Student: The target is the bacterial growth inhibitor PemK: MGRLSGTIHPTLYGGDRRLDGQLKRGSVVTVAALGDYGKLRPAVVVQSDFFREHPSITLCLITSDLRDTPRFRLTVHPSPENGLQRPSQIMVDKIMTVSRDKMRDVIGRLDDKTMVEVNRTLALWVVLVNLLLPHC

The starting binder is: SMQDLIKEFKELVAAGKDDEAKKVLEKIFDLIGASGWGILMDMAFDGFNIKDEGLAKMKKEADDYDKNNPDDEEKIKSLYKDLLLEIVKARQ

This is the structural model for those sequences.
């Protein structure tokens, strides 16, 4: 069991930790794309808040390159709350786990209604993956 | 649990008990609130890059039936459950 994340004591109470309070499920963040340090991609955090202190974070990529698309993309309109600048799609099938050092900024948060749809679509995708993967 | 249902489904497929396997599939998707079988098949074909012509023909047949007979829910479900079962068999 790791006791420290650097020298910062995790708060067990509702203290104001700006980084801790900003990185929650539904947070819209920017991440450095793998192998492309010059480009930041928006993404939404989809892991449980219970794992907020984990050294890796699970997220779905967001794109503004809109397609008449497979039904596992969810369209999101820009708002001050979510920090997106253009109509975008959450790519549920592009779920990935990245090191926290690939994250740059928290730019906003998706509303609860959108996160319900994200969670439902993720559940379908996960079940499908488990049904289709062969036994070892 | 969901893990138990997925395990049961795969065991039934391995035993050749296709009708029982399809009943377990329906339970799985009822639990997660899934009602769009066509959407699920779109996800499977795109997500796993399925190119098999026989499976593609089954998908087209199911999609066409669904479009042309939207009120025949039981037949639509049967066609998509048959398709998903065949996809699982092909990937074993």
């Amino acid at each position: 069991m790791g006791r420290l994340s650097g020298t910062i004591h995790p708060t067990l109470y509702g203290g104001d930790r700006r980084l801790d309070g900003q990185l929650k499920r539904g947070s819209v963040v920017t991440v450095a794309a793998l192998g492309d340090y010059g480009k930041l991609r928006p993404a939404v955090v989809v892991q449980s808040d219970f794992f907020r202190e984990h050294p890796s974070i699970t997220l779905c990529l967001i794109t503004s390159d809109l397609r008449d698309t497979p039904r596992f993309r969810l369209t999101v309109h820009p708002s001050p709350e979510n920090g997106l600048q253009r109509p975008s799609q959450i790519m549920v099938d592009k779920i990935m786990t990245v090191s926290r050092d690939k994250m740059r900024d928290v730019i906003g948060r998706l509303d609860d209604k959108t996160m319900v749809e994200v969670n439902r679509t993720l559940a379908l995708w996960v079940v499908l993956v488990n049904l289709l993967l062969p036994h070892c | 649990s969901m893990q138990d249902l997925i395990k049961e489904f795969k065991e039934l497929v391995a035993a050749g008990k296709d009708d029982e396997a399809k009943k377990v599939l329906e339970k799985i998707f009822d639990l997660i609130g899934a009602s769009g079988w066509g959407i699920l098949m779109d996800m499977a074909f795109d997500g796993f890059n399925i190119k098999d012509e026989g499976l593609a023909k089954m998908k087209k047949e199911a999609d066409d039936y669904d479009k042309n007979n939207p009120d025949d829910e039981e037949k639509i479900k049967s066609l998509y459950k048959d398709l998903l079962l065949e996809i699982v068999k092909a990937r074993q």

Tutor: Every structure and effect we discuss comes from a computer prediction, with nothing measured.

Student: In the binder, Phe9 touches target Leu131, Ala34 grazes Leu124, Ile39 meets Arg71 and Ala44 meets Leu128. Does the F9Y, A34G, I39W, A44V variant hold on as well as the start, our first reference?

Tutor: No, it is predicted to hold on less well, and its placement is uncertain. Three contacting side chains grow, so crowding is possible, but no single replacement can be blamed.

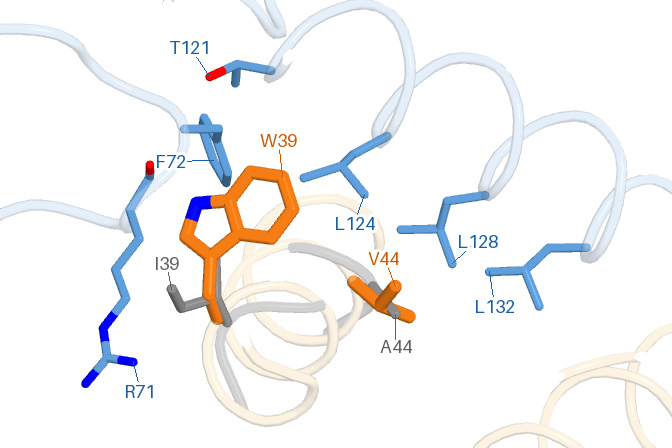
I39W and A44V overlaid on the earlier pose near target Arg71 and Leu128, with old side chains gray, new ones orange and target residues blue. Dashes in these pictures mark polar contacts in a single prediction; the text goes by what most predictions agree on, which may be fewer bonds.

Student: Does A44Q alone, at that Leu128 contact, gain or lose affinity?

Tutor: It loses predicted affinity, with no dependable binding arrangement. Glutamine is probably too long or polar for this hydrophobic spot on binder helix 3.

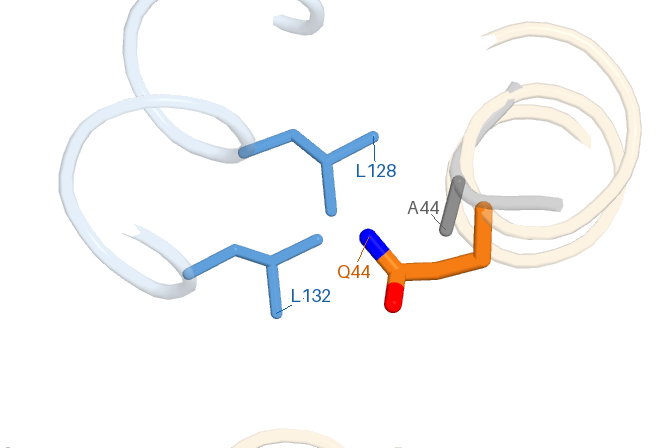
A44Q overlaid on the earlier pose beside target Leu128 and Leu132.

Student: Binder Leu25 touches target Leu131, Leu40 touches Leu128, Asp46 touches Pro70, and Leu84 skims Leu131 and Leu132. Do L25H, L40R, D46N and L84V together strengthen or weaken the complex?

Tutor: They weaken the modelled complex, leaving its geometry unclear. Polar or charged groups facing target leucines are plausible causes.

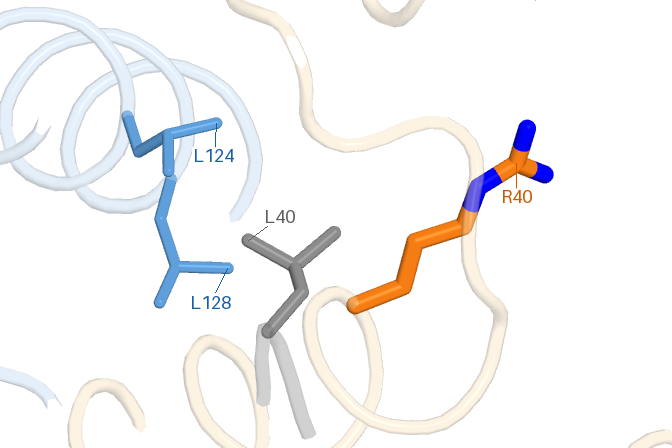
L40R overlaid on the earlier pose near target Leu124 and Leu128.

Student: Ile28, on binder helix 2, brushes target Val127 and Leu131. Is the I28V version a better binder?

Tutor: No, they are predicted to be on par, so the reference stays. Valine still brushes Val127, and the lost methyl group apparently contributes little.

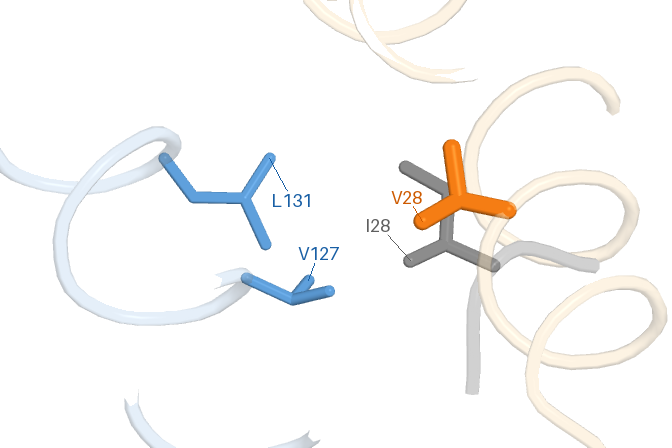
I28V beside target Val127 and Leu131.

Student: Which way does binding move with only L84V, where binder helix 5 skims target Leu131 and Leu132?

Tutor: Downward in the prediction, with no reliable placement. Such light contacts hardly explain it. Perhaps leucine supports the binder's own core, and valine also suits helices less well.

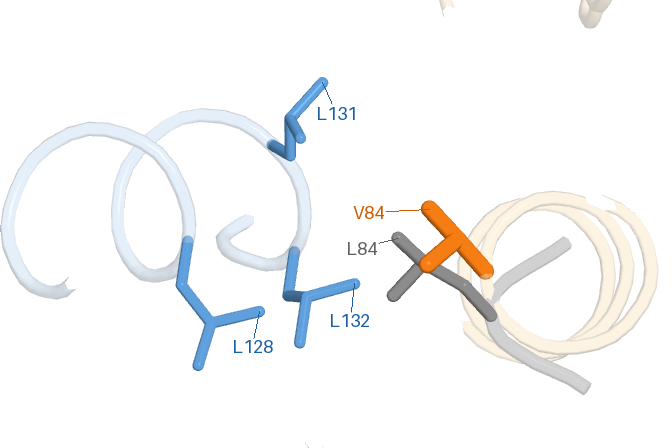
L84V near target Leu128, Leu131 and Leu132.

Student: Binder Phe9, Lys10 and Leu25 touch target Leu131, Lys10 hydrogen-bonds to the backbone of Asn130 and Leu133, and Met43 meets Phe72, Leu124 and Trp125. Do F9Y, K10T, L25A and M43N reduce affinity?

Tutor: Yes, predicted affinity falls and the docking is unresolved. Shorter or more polar side chains may strip away hydrophobic cover at several places.

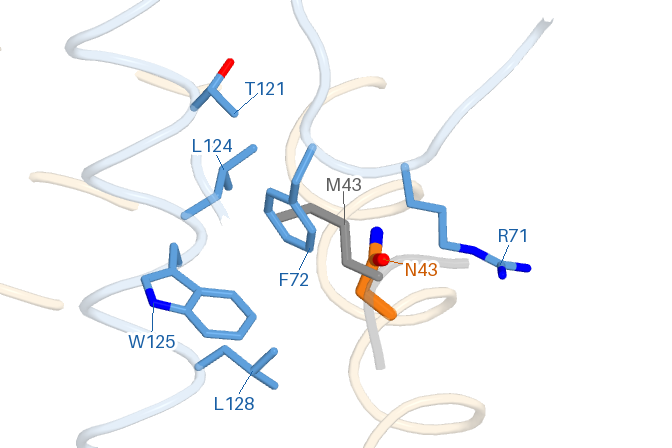
M43N among target Phe72, Leu124 and Trp125.

Student: Binder Ile6 touches target Asn130 and Leu131, Glu26 has no lasting contact, and Phe48 covers Trp125, Leu128, Val129 and Leu132. Does the I6Q, E26D, F48M variant hold on as well?

Tutor: Yes, and even better by prediction, so it becomes the reference. Gln6 keeps Leu131, and Met48 keeps all but Val129. Binder Gly38, Ile39 and Asp42 gain contacts with the target's Pro70–Phe72 loop, so a shift in seating may explain the gain.

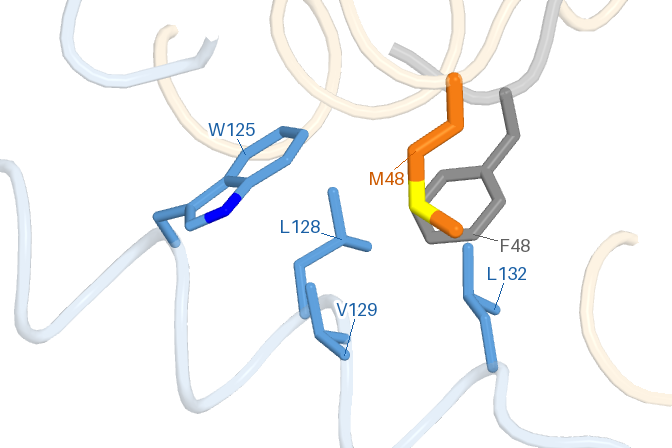
F48M against target Trp125, Leu128, Val129 and Leu132.

Student: Binder Ser35 has no regular partner, Ile39 touches target Arg71 and Phe72, and Met43 touches Phe72, Thr121, Leu124 and Trp125. Do S35E, I39L and M43I gain or lose affinity?

Tutor: They lose a great deal of predicted affinity, and no clear pose emerges. Reshaping two residues one helical turn apart may spoil the fit, though the added charge could also matter.

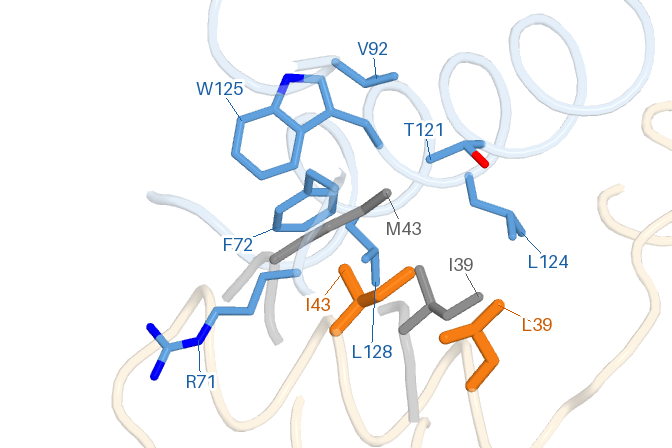
M43I and I39L near target Arg71, Phe72, Leu124 and Trp125.

Student: Binder Leu31 makes no consistent target contact. Does L31A with I39L, at the Arg71 and Phe72 contact, strengthen or weaken the complex?

Tutor: It greatly weakens the modelled complex, whose arrangement becomes doubtful. Either altered loop contacts or looser packing within the binder could be responsible.

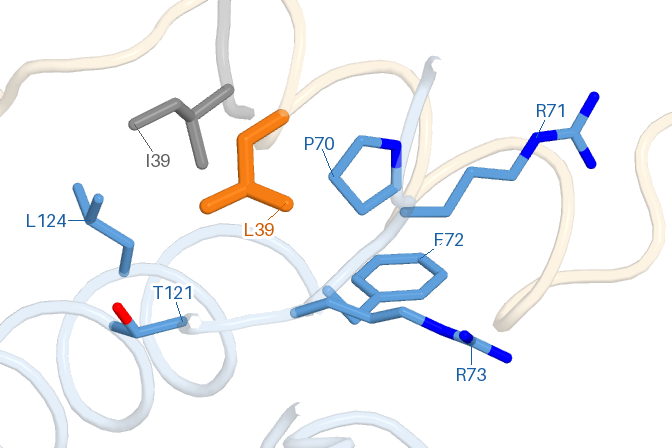
I39L near target Arg71, Phe72 and Leu124.

Student: Binder Gln6 and Lys10 touch target Leu131, and Lys10 bonds to Asn130's backbone. Leu40 meets Leu124 and Leu128, while Asp42 lies along the loop, salt-bridging Arg71. Is the Q6I, K10M, L40D, D42R version a better binder?

Tutor: No, it is predicted to be far poorer, with no settled position. Likely liabilities include a charge among leucines, a lost hydrogen-bond donor and arginine facing arginine.

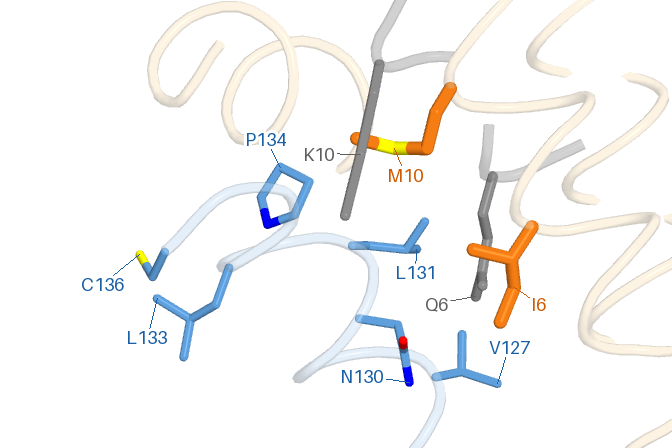
K10M and Q6I near target Val127, Asn130 and Leu131.

Student: Binder Phe29 and Gly36 currently lack stable contacts, Ile39 touches target Arg71 and Phe72, and Met48 touches Trp125, Leu128 and Leu132. Which way does binding move with F29L, G36N, I39L and M48F?

Tutor: Upward in the prediction, and all four are carried forward. Leu29 makes no firm contact, but Asn36 hydrogen-bonds to target Arg120 and touches Leu124, Leu39 shifts onto those same residues, and Phe48 adds Val129 and Leu133. Broader coverage of the target helix may outweigh some lost loop contacts. Evidently Leu39 can work in the right company.

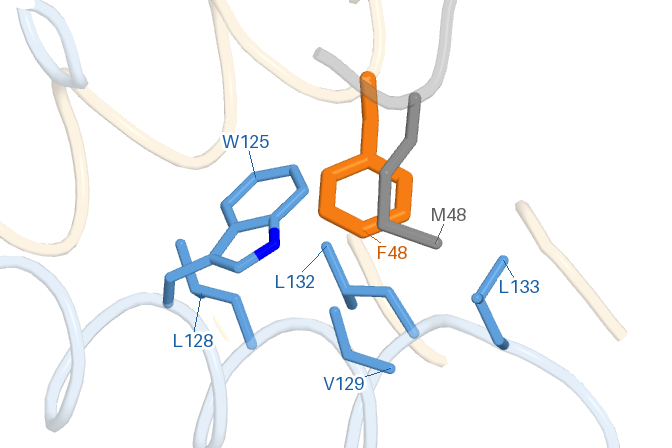
M48F against target Trp125, Leu128, Val129, Leu132 and Leu133.

Student: Binder Met43 now touches target Arg71, Thr121, Leu124 and Trp125. Does M43I alone reduce affinity?

Tutor: No, it raises predicted affinity, giving a new reference. Ile43 trades Arg71 for Phe72 and Leu128 and keeps the rest. Its branched shape probably fills this hydrophobic hollow better. It also appeared in a much poorer variant, so its companions seem to matter.

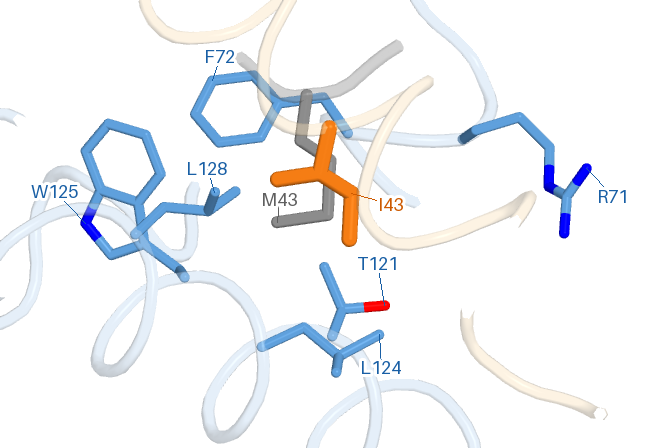
M43I among target Phe72, Thr121, Leu124, Trp125 and Leu128.

Student: Binder Gln6 bonds to target Val127's backbone, Lys10 to that of Asn130 and Leu133, and both touch Leu131. Leu39 meets Arg71, Arg120 and Leu124. Does the Q6F, K10Q, L39N variant hold on as well?

Tutor: No, it is expected to hold on less well. Phe6 touches Val127, Asn130 and Leu131 but loses the hydrogen bond, Gln10 bonds to Leu131 in place of Leu133, and Asn39 scarcely reaches its partners. The added packing apparently fails to compensate.

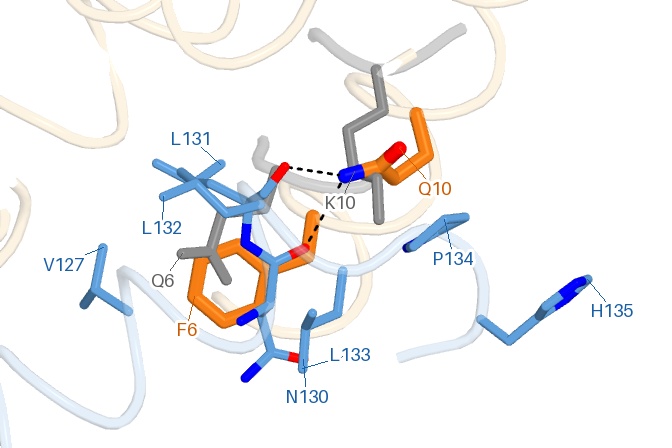
K10Q and Q6F near target Val127, Asn130, Leu131 and Leu133.

Student: Neither Leu31 nor Ser78 of the binder has a persistent target contact. Do L31A and S78D gain or lose affinity?

Tutor: Neither, by prediction, so the reference stays. Both new residues remain off the interface, which probably explains the tolerance.

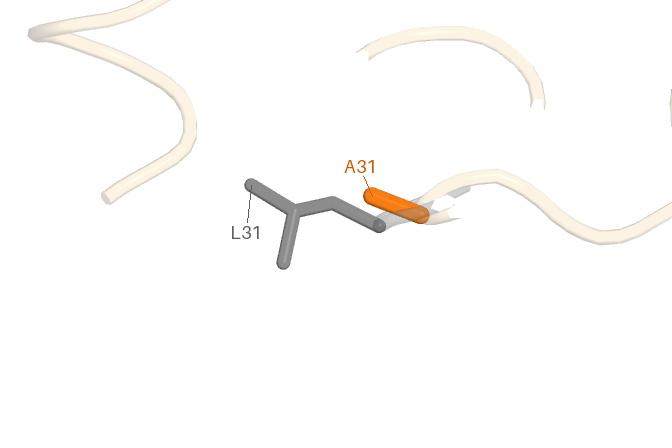
L31A, with no target residue close enough to draw.

Student: Lys51, in a binder loop, is also off the interface. Does L31A with K51T strengthen or weaken the complex?

Tutor: It sharply weakens the modelled complex, and placement becomes unreliable. Contacts don't explain this. Since L31A was just tolerated, suspicion falls on K51T or the pairing.

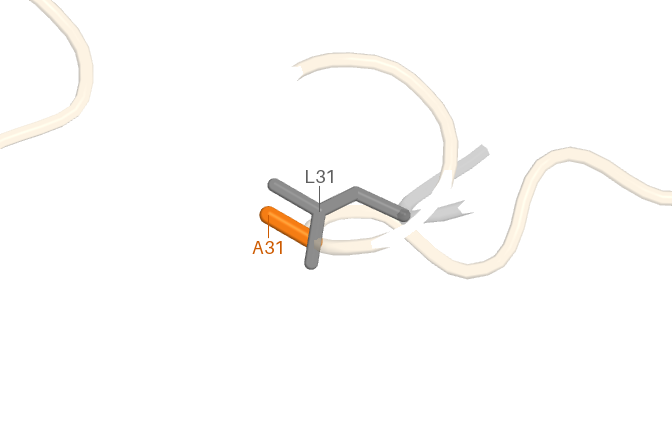
L31A overlaid on the earlier pose, with no target residue close enough to draw.

Student: Binder Ile28 grazes target Leu131, and Asp46 touches Thr69 and Phe72. Is the I28T, D46E version a better binder?

Tutor: Yes, it is the better binder in the prediction, and both replacements stay. Thr28 only brushes Val127, while Glu46 adds contact with Arg71 and hydrogen-bonds to the backbone of Arg71 and Phe72. Glutamate's longer reach is a likely reason, though it isn't tried alone.

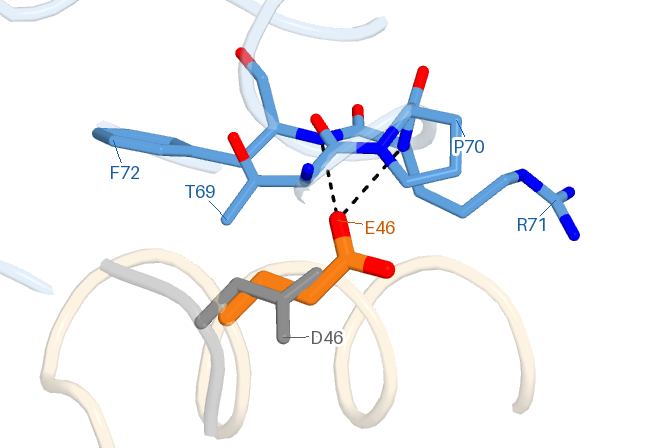
D46E beside target Thr69, Pro70, Arg71 and Phe72.

Student: Which design is best overall?

Tutor: That one, predicted to bind far better than the start, with a confidently modelled interface: SMQDLQKEFKELVAAGKDDEAKKVLDKTLDLIGASNWGLLMDIAFEGFNIKDEGLAKMKKEADDYDKNNPDDEEKIKSLYKDLLLEIVKARQ

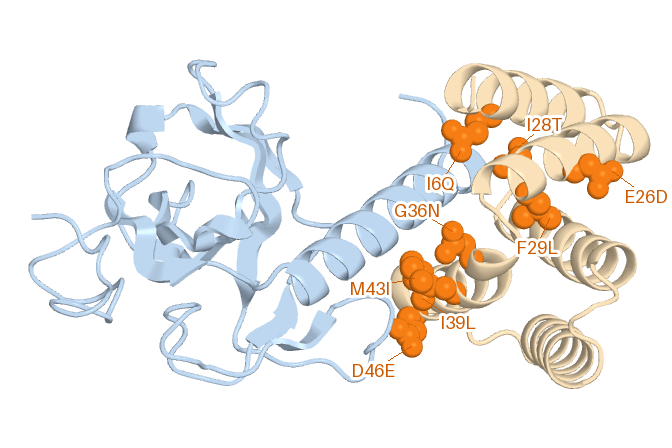
The final complex, with the target pale blue, the binder pale orange and side chains differing from the start as orange spheres.

Student: What does this target want from a binder?

Tutor: The predictions favor hydrophobic cover along the target helix, from Leu124 to Leu132. Binder helix 3 supplies much of it through Leu39, Leu40, branched Ile43, small Ala44 and a large nonpolar residue at 48, ultimately phenylalanine. Binder Phe9 and Leu25 cover target Leu131, while Ile87 and Val88 cover Leu132.

Around that patch, they favor polar partners: binder Gln6 and Lys10 for the backbone at the target helix's end, Asn36 for target Arg120, and acidic Asp42 and Glu46 for the Arg71 loop. Most of these preferences rest on contacts and grouped replacements. The single replacements support isoleucine at 43 and argue against glutamine at 44 and valine at 84. More tentatively, the predictions discourage charge at 40, positive charge at 42 and asparagine at 39 or 43.